# Fitting a helical minibinder to a YolD-like protein

This site on a YolD-like family protein from Peribacillus poses a mixed chemical problem. Its strands and loops present nonpolar side chains among charged groups and exposed backbone, so a binder has to cover the greasy parts without stranding the polar ones. The structures and binding changes described here are all computed predictions, unconfirmed by measurement.

Target sequence: MINDRGAKKWTSIMLPEHVKLLSAWTEEQKLVEKPVLDEQELERIRILVMDSLNYTLPIRVVYWKDGLFTKRTGIVAKVDELNKLIKLDLLSGETFIPIDSIKSVRI

Starting 91-residue minibinder: NPVSPAQMAEFFRLASDLGKAMKAMIRLLRQPSISREEVERVERGHNAVMDRIEAAKARNASNGNVSALYSELIEIAEDALAEFRREVAAQ

Folding the sequences together gives this model.
């Protein structure tokens, strides 16, 4: 869910076309905070990530990136514990997801 | 009726087979002759399968019939695997 938390101070005189453009920029800034999960949620995520790695299970990962939640479907190819990343192989390529950015994992 | 261990094992096996077919498709889609549009089409199809699985879970969670859920998941996985194998063979 995306919340708009910001308000910007406006100058007192603006043309209508400039107000429309600024409104579009404001809507593009509907950013959310990085998720904070409890230990039980983190353990469920860890189990599913390892199952995907070990058993080649396709999973759907929802994670935070640049203020928005992104959904990707793929197979975990690597868990990099030193850098706290997972490598997710997608049909369209590969992506690296910080473990602390993950909101949910589902088969 | 409760889900049987056999139903759970069958879904897990089908999901793993689907993942292996997906890995085979990933290798084929990395070939230089494959257009980005073609890759995106295949990915949309697979994401639709994952959406069907999520929808089945949501419907059956409200019904509480875990055995019916697994029967539906098995059917979805069987259909998806067959389709994906056909796509791999056509490449």
């Amino acid at each position: 869910m995306i919340n708009d938390r910001g308000a910007k101070k406006w100058t007192s005189i603006m043309l209508p076309e400039h107000v429309k453009l600024l409104s579009a920029w404001t809507e593009e800034q509907k950013l959310v905070e990085k998720p904070v999960l409890d230990e039980q949620e983190l353990e469920r995520i860890r189990i599913l990530v390892m199952d995907s790695l070990n058993y080649t299970l396709p999973i759907r990962v929802v994670y935070w990136k640049d203020g928005l939640f992104t959904k990707r479907t793929g197979i975990v190819a690597k868990v990099d514990e030193l850098n706290k990343l997972i490598k997710l192989d997608l049909l369209s390529g590969e992506t690296f997801i910080p473990i602390d950015s993950i909101k949910s994992v589902r088969i | 009726n409760p889900v049987s261990p056999a139903q759970m094992a069958e879904f897990f096996r089908l999901a793993s087979d689907l993942g292996k077919a997906m890995k085979a498709m990933i290798r084929l889609l990395r070939q230089p002759s494959i257009s980005r549009e073609e890759v995106e089409r295949v990915e949309r199809g697979h994401n639709a399968v994952m959406d069907r699985i999520e929808a089945a879970k949501a419907r059956n969670a409200s019904n509480g019939n875990v055995s019916a859920l697994y029967s539906e998941l098995i059917e979805i996985a069987e259909d998806a695997l067959a389709e994906f194998r056909r796509e791999v063979a056509a490449q």

At the start, binder helix 1 reaches from target Y55, L57 and I107 to the target loop around L91. Helix 2 meets target R60, T73 and the same loop, while helix 3 contributes F84. Every swap is made in the binder, and each variant is compared with the baseline, the best design so far.

## 1. K20→H and E87→R

K20, in helix 1, rests against target T56, while E87, in helix 3, has no lasting contact. Once these swaps are introduced, the predicted interaction strengthens, and the variant becomes the baseline.

H20 still meets target T56, R87 remains unengaged, and binder M22 gains contact with target P58. That added nonpolar packing may help, but neither swap can be credited alone.

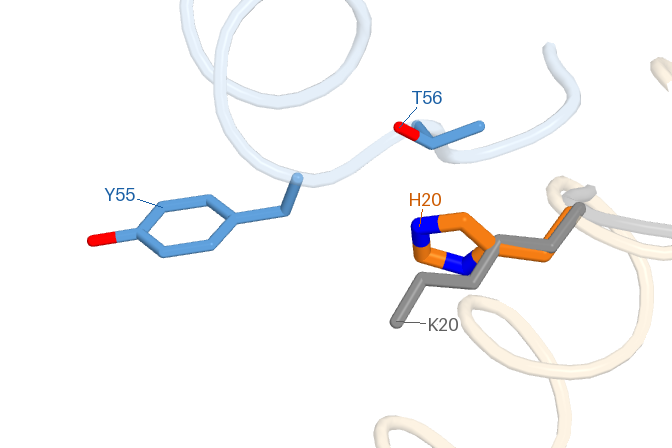
K20→H near target Y55 and T56, with the old side chain gray, the new one orange and target residues blue. Each close-up shows one of several predicted models, with close polar atoms joined by dashes; a bond that most other predictions lack is treated as absent in the text.

## 2. F11→Y and M25→K

In helix 1, F11 covers target I107 and M25 covers target L91. Change: an added hydroxyl and a new positive charge. Predicted effect on the binder's hold: far looser. The baseline stays.

No reliable binding arrangement emerges. Both swaps bring polar groups to nonpolar contacts, where shedding water is probably costly.

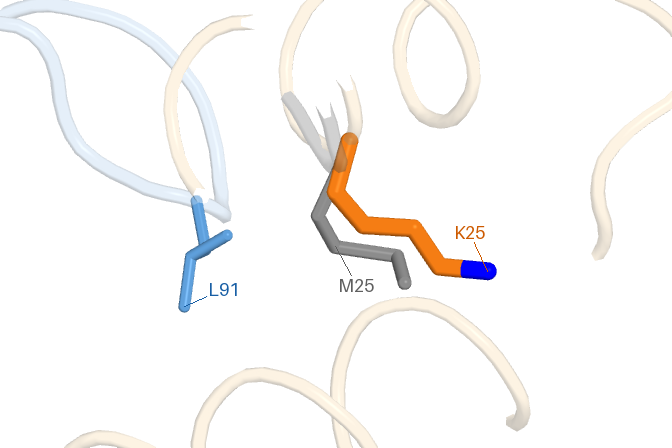
M25→K beside target L91.

## 3. L29→F and K57→L

L29, in helix 1, touches target L91, and K57, in helix 2, hydrogen-bonds to the backbone of target I107. Basically, the pair leaves predicted binding about where it is, and neither swap is kept.

F29 retains target L91, though binder V42 loses it, and L57 of the binder only grazes target R106. The lysine's hydrogen bond appears dispensable.

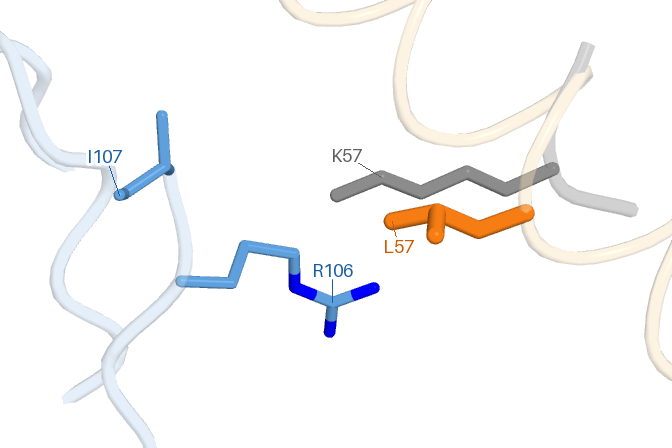
K57→L near target R106 and I107.

## 4. S16→A and H46→E

S16, in helix 1, hydrogen-bonds to the backbone of target Y55, and H46, in helix 2, lies against target L91. With both swaps in place, the modelled interaction weakens sharply, so the baseline holds.

A16 lacks the hydroxyl for that bond, and binder R30 loses its bond to the backbone of target L91. E46 still touches that leucine, plausibly a poor neighbour for a carboxylate. Either swap could be responsible.

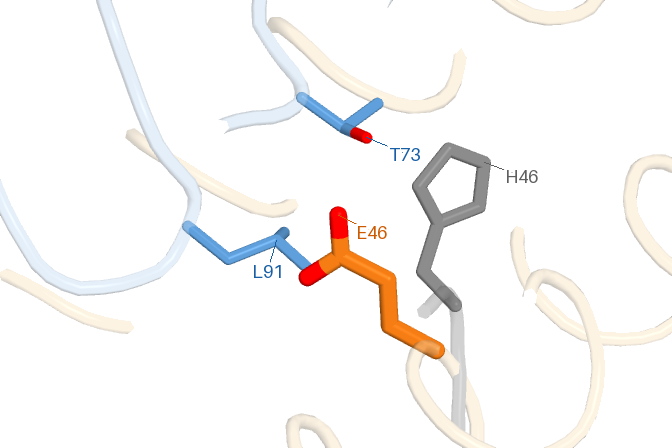
H46→E near target T73 and L91.

## 5. G19→T and H46→L

G19, in helix 1, skims target T56, P58 and I75, while H46 contacts target L91. Change: a branched side chain at each position. Expected effect on the hold: much looser. Both are dropped.

T19 packs against target T56 and I75 and bonds to the former's backbone, but the binder shifts. Despite new salt bridges elsewhere, L46 disengages and binder S16 loses its hydrogen bond. Glycine may permit a close approach that a side chain obstructs.

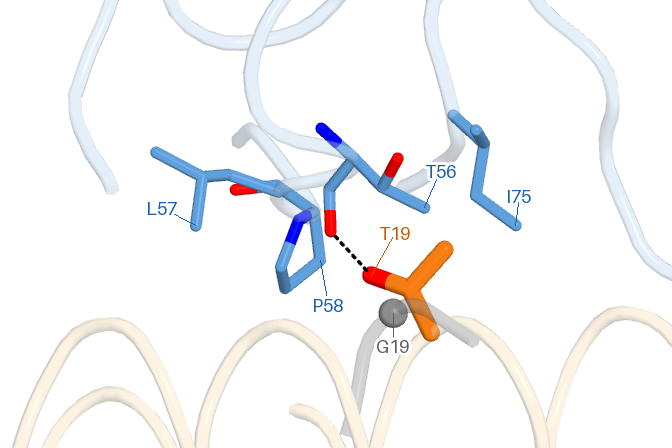
G19→T among target T56, L57, P58 and I75.

## 6. L29→A and R30→Y

L29 leans on target L91, and its neighbour R30 hydrogen-bonds to the backbone of target L90, L91 and G93. Basically, these swaps push predicted binding far downward, leaving the baseline unchanged.

The binder cannot be placed with confidence. Trimming the leucine while removing arginine's hydrogen-bond donors may leave too little to grip this loop.

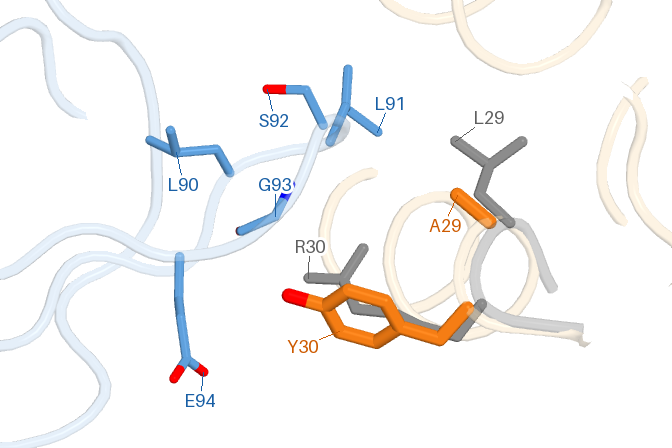
R30→Y and L29→A, overlaid on the earlier pose, beside target L90 through E94.

## 7. S16→F and I26→H

S16 bonds to the backbone of target Y55, and I26, further along helix 1, nests against target D89, L90 and L91. Once both are replaced, the computed interaction weakens greatly, and the variant is set aside.

Its contacts are too uncertain to read. Phenylalanine cannot supply serine's bond and may crowd the site, while histidine is probably a poor substitute for a branched hydrocarbon.

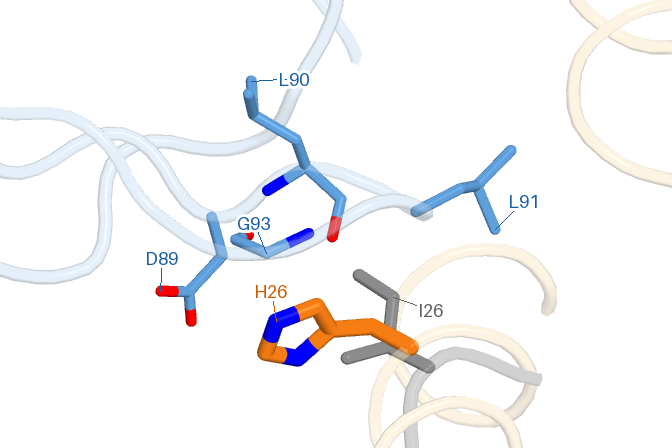
I26→H, overlaid on the earlier pose, near target D89, L90, L91 and G93.

## 8. F12→Y and K57→M

F12, in helix 1, only brushes target L57 and I107 in this baseline, and K57 bonds to the latter's backbone. Change: a hydroxyl added and a charge removed. Predicted hold: neither appreciably tighter nor looser. The baseline stays.

Y12 settles against target I107, while M57 makes only glancing contact with target R106 and I107. New packing may offset the lost bond, or both may matter little.

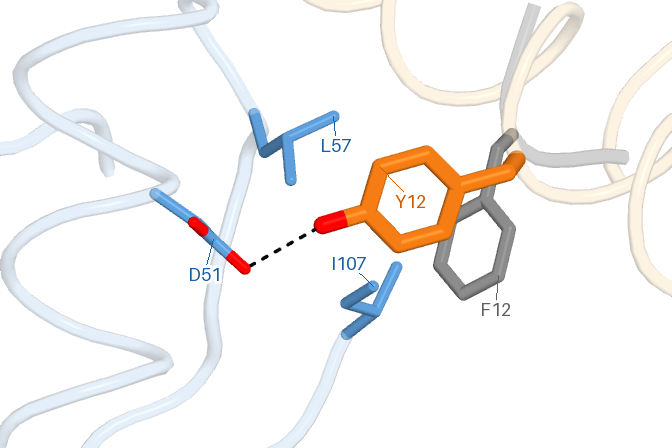
F12→Y near target D51, L57 and I107.

## 9. L29→E and E43→H

L29 contacts target L91. E43, in helix 2, lies against target L91 and S92 and hydrogen-bonds to that serine's side chain and backbone. In short, the pair drives expected binding steeply downward and is discarded.

No dependable complex is predicted. Placing a charge beside target L91 and disturbing the serine bonds are both plausible causes.

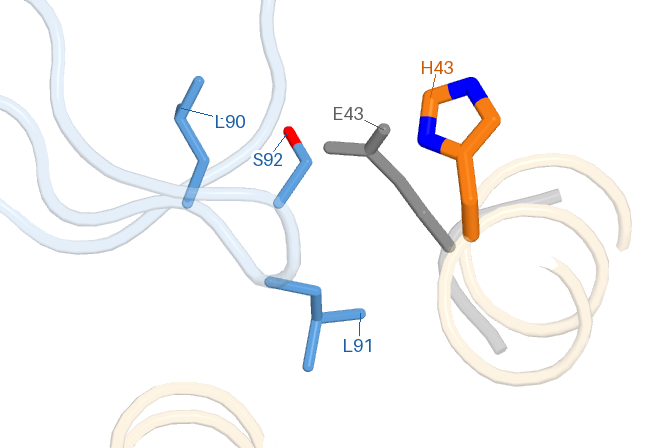
E43→H, overlaid on the earlier pose, near target L90, L91 and S92.

## 10. A15→R and K57→H

A15, in helix 1, scarcely reaches target T56, L57, P58 and I107, while K57 bonds to the backbone of that isoleucine. Once these swaps are introduced, the predicted interaction strengthens. Both enter the baseline.

R15 packs against target L57 and I107, whereas H57 merely brushes the latter. Arginine's long hydrocarbon stem probably fills space that alanine leaves open, although its contribution is not isolated.

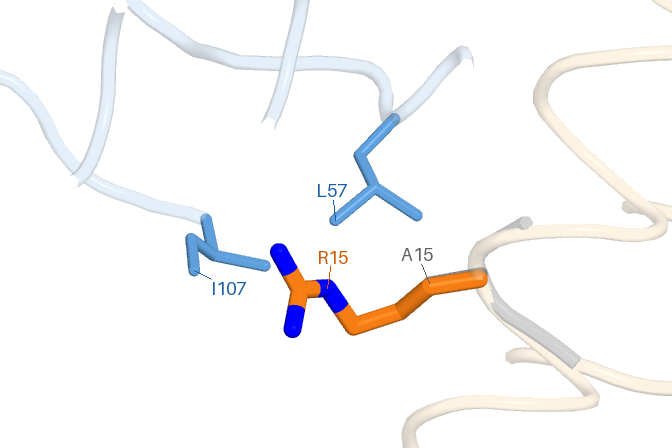
A15→R beside target L57 and I107.

## 11. L18→M and G19→S

In helix 1, L18 sits on target P58, and G19 skims target T56, P58 and I75. Change: a more flexible side chain and a small polar one. Modelled effect on the hold: far looser. Neither is kept.

The binder finds no convincing placement. As in variant 5, a side chain at position 19 may get in the way, though losing leucine's shape could also matter.

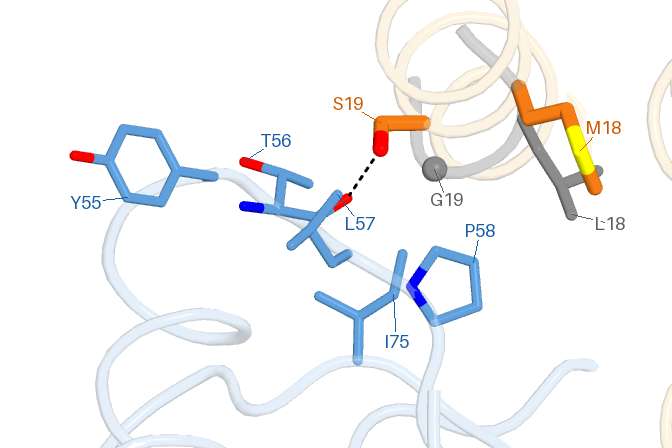
G19→S and L18→M near target Y55 through P58 and I75.

## 12. R30→H and E72→S

R30 bonds to the backbone of target L90, L91 and G93, while E72, in helix 3, has no stable contact. Basically, the pair pushes predicted binding upward and is carried forward.

The binder shifts. H30 releases the loop, while S72 hydrogen-bonds to target R60 and the backbone of target I107. Binder R15 adds packing and a backbone bond at target P58, and binder K23 forms a salt bridge with target D89. Binder L18, V39 and E43 lose packing contacts. The small serine may let helix 3 move in, with the new polar network outweighing those losses.

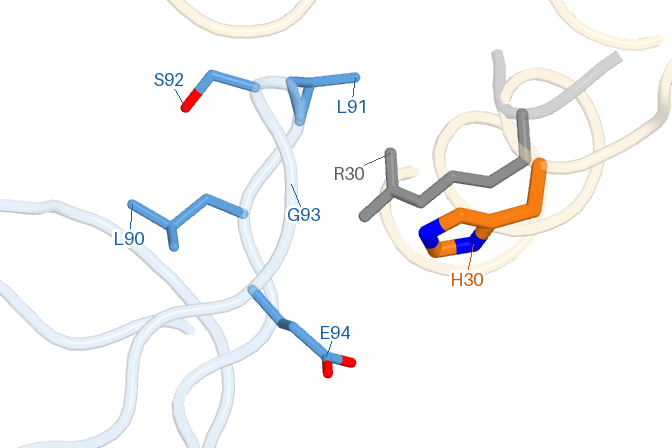
R30→H beside target L90 through E94.

## 13. R15→M and G19→A

R15 covers target L57, P58 and I107 and bonds to the proline's backbone. G19 still skims target T56, P58 and I75. With these swaps made, the computed interaction weakens severely, and the baseline stands.

M15 keeps the packing without the bond, and A19 presses on target T56, L57, P58 and I75. Binder K23 loses its salt bridge, and binder S72 loses a bond to target R60. Even a methyl at position 19 may disturb the fit, though the missing arginine could share the blame.

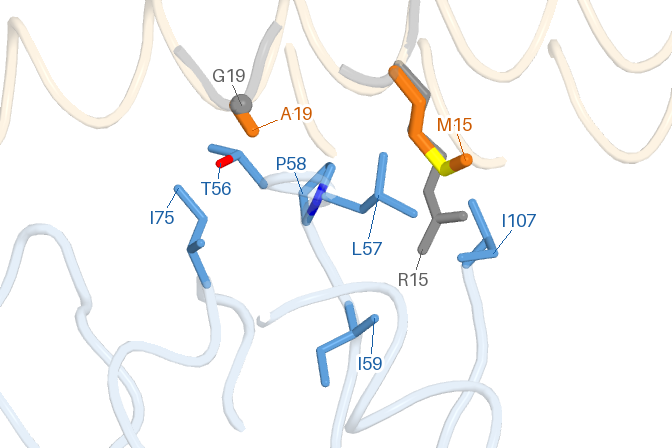
R15→M and G19→A near target T56 through I59, I75 and I107.

## 14. F84→Y and R87→A

In helix 3, F84 touches target L91, and R87 now lies against target S92. Change: a hydroxyl on the ring and a truncated arginine. Predicted hold: much looser. The variant is dropped.

No trustworthy pose is available. The hydroxyl may suit its nonpolar surroundings poorly, and alanine is probably too short to reach the serine.

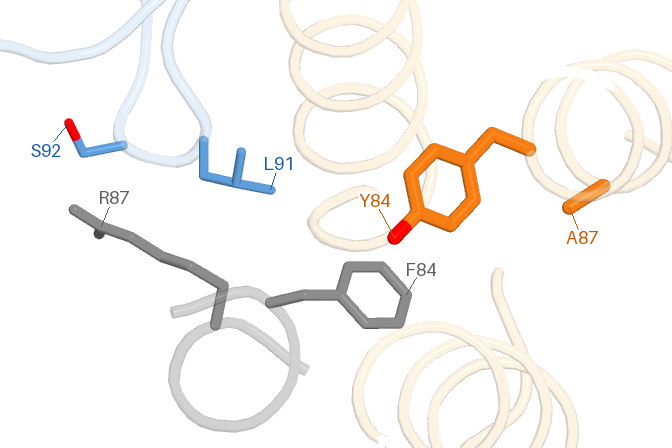
R87→A and F84→Y, overlaid on the earlier pose, near target L91 and S92.

## 15. F12→L and K23→N

F12 now covers target Y55 and L57, while K23, also in helix 1, crosses target I75 and pairs with target D89. Put simply, the swaps push modelled binding downward, so the baseline remains.

L12 makes no persistent contact. N23 touches target T56 and I75 but cannot form the salt bridge, and binder S16 loses its bond. Shorter reach at both positions and the lost charge are likely contributors.

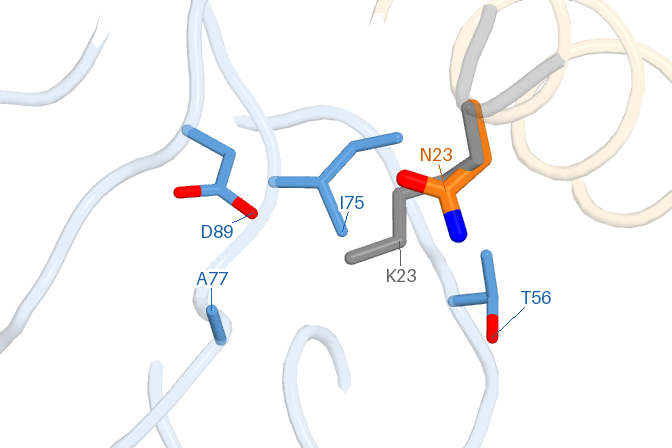
K23→N near target T56, I75, A77 and D89.

## 16. R15→L and I26→P

R15 spans target L57, P58 and I107, and I26 meets target D89, L90 and L91. Once both swaps are introduced, the expected interaction weakens greatly. Neither is retained.

L15 preserves the packing but lacks arginine's backbone bond. P26 reaches only target L91, and the salt bridge from binder K23 disappears. Proline, having no backbone NH, may also distort helix 1.

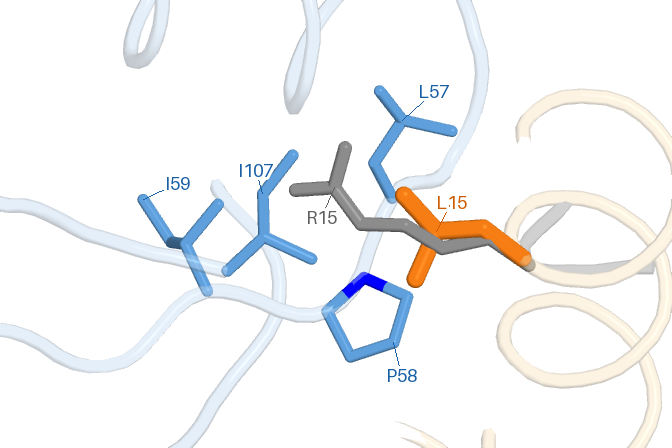
R15→L near target L57, P58, I59 and I107.

## 17. L29→V and R87→D

L29 now only grazes target L91, and R87 rests on target S92. Change: a shorter, β-branched residue and a charge reversal. Computed effect on the hold: far looser. The baseline stays.

The binding geometry is unresolved, so contacts cannot explain the result. Both newcomers are poorer helix formers, and aspartate may fall short of the target loop.

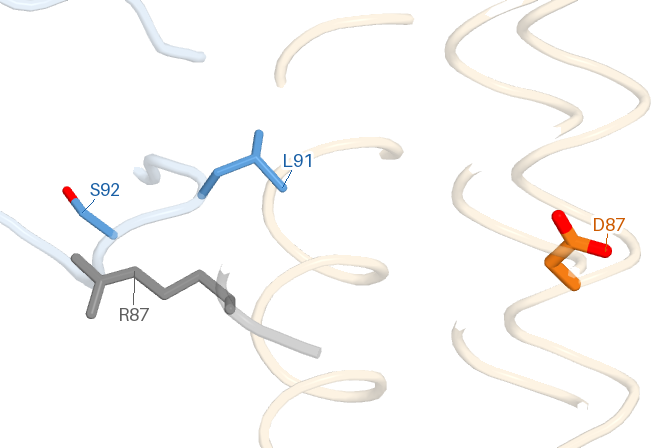
R87→D, overlaid on the earlier pose, near target L91 and S92.

## 18. F12→W and E83→D

F12 lies on target Y55 and L57, and E83, in helix 3, touches target L91. Basically, these swaps move predicted binding almost nowhere and are not adopted.

W12 keeps both partners and adds target D51. D83 stays against target L91, now joined by binder R87. The larger ring seems to be accommodated, but the extra contacts bring no evident benefit.

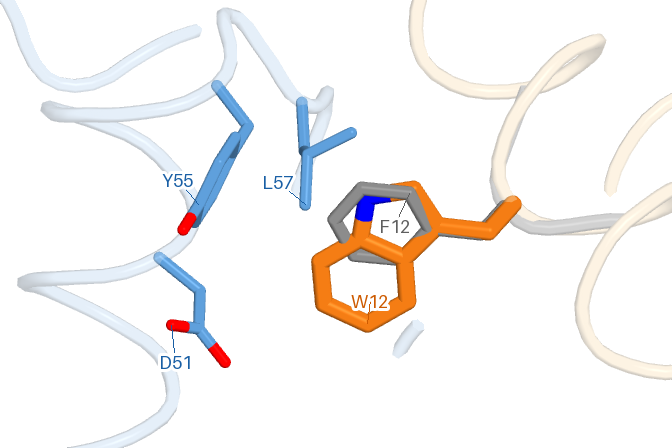
F12→W near target D51, Y55 and L57.

## 19. F12→M and S72→D

F12 covers target Y55 and L57, while S72 bonds to target R60 and the backbone of target I107. Once both are replaced, the predicted interaction weakens sharply, and the baseline is retained.

Neither newcomer keeps a steady contact. The binder shifts, its M22 gains packing, and its R15 and S16 lose their bonds to the target backbone. Aspartate might seem a natural partner for target R60, but like the original glutamate it fails to engage, suggesting that this spot suits a small neutral hydroxyl.

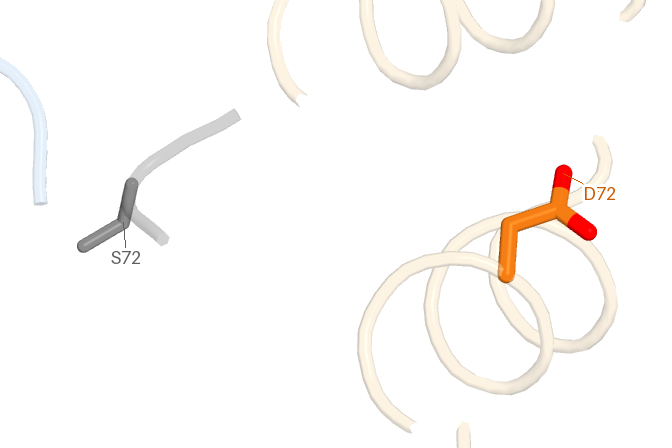
S72→D, with the old binder overlaid on the new pose and no target residue close enough to draw.

## The resulting design

The best design is variant 12, which carries A15→R, K20→H, R30→H, K57→H, E72→S and E87→R. It is predicted to bind far better than the start, and its interface is modelled with confidence. Helices 1 and 3 now make the steady contacts.

Final sequence: NPVSPAQMAEFFRLRSDLGHAMKAMIRLLHQPSISREEVERVERGHNAVMDRIEAAHARNASNGNVSALYSSLIEIAEDALAEFRRRVAAQ

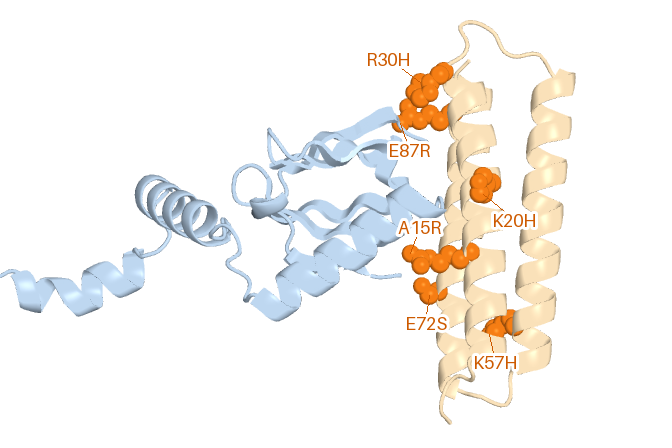
The whole final complex, with the target pale blue, the binder pale orange and side chains that differ from the start as orange spheres.

## What this target wants

Because every variant pairs two swaps, preferences at single positions remain inferences. The predictions favor nonpolar cover combined with hydrogen bonds to the target backbone. On binder helix 1, that means an aromatic ring at 12, arginine at 15 to pack and bond at target P58, and serine at 16 for the backbone of target Y55. Binder H20 rests on target T56, and glycine at 19 appears to leave room for a close approach.

Around the target's charges, they favor binder K23 opposite target D89, and binder S72 opposite target R60, where binder E75 supplies a salt bridge and binder I76 adds packing. Target L91 is best surrounded by nonpolar binder residues such as M25, I26 and F84, with the long binder R87 reaching target S92. Binder position 57 is permissive.

The predictions disfavor any side chain at binder position 19, proline at 26, an acid at 72, added polarity in the nonpolar cluster around target L91, and swaps that give up the hydrogen bonds of binder R15 or S16.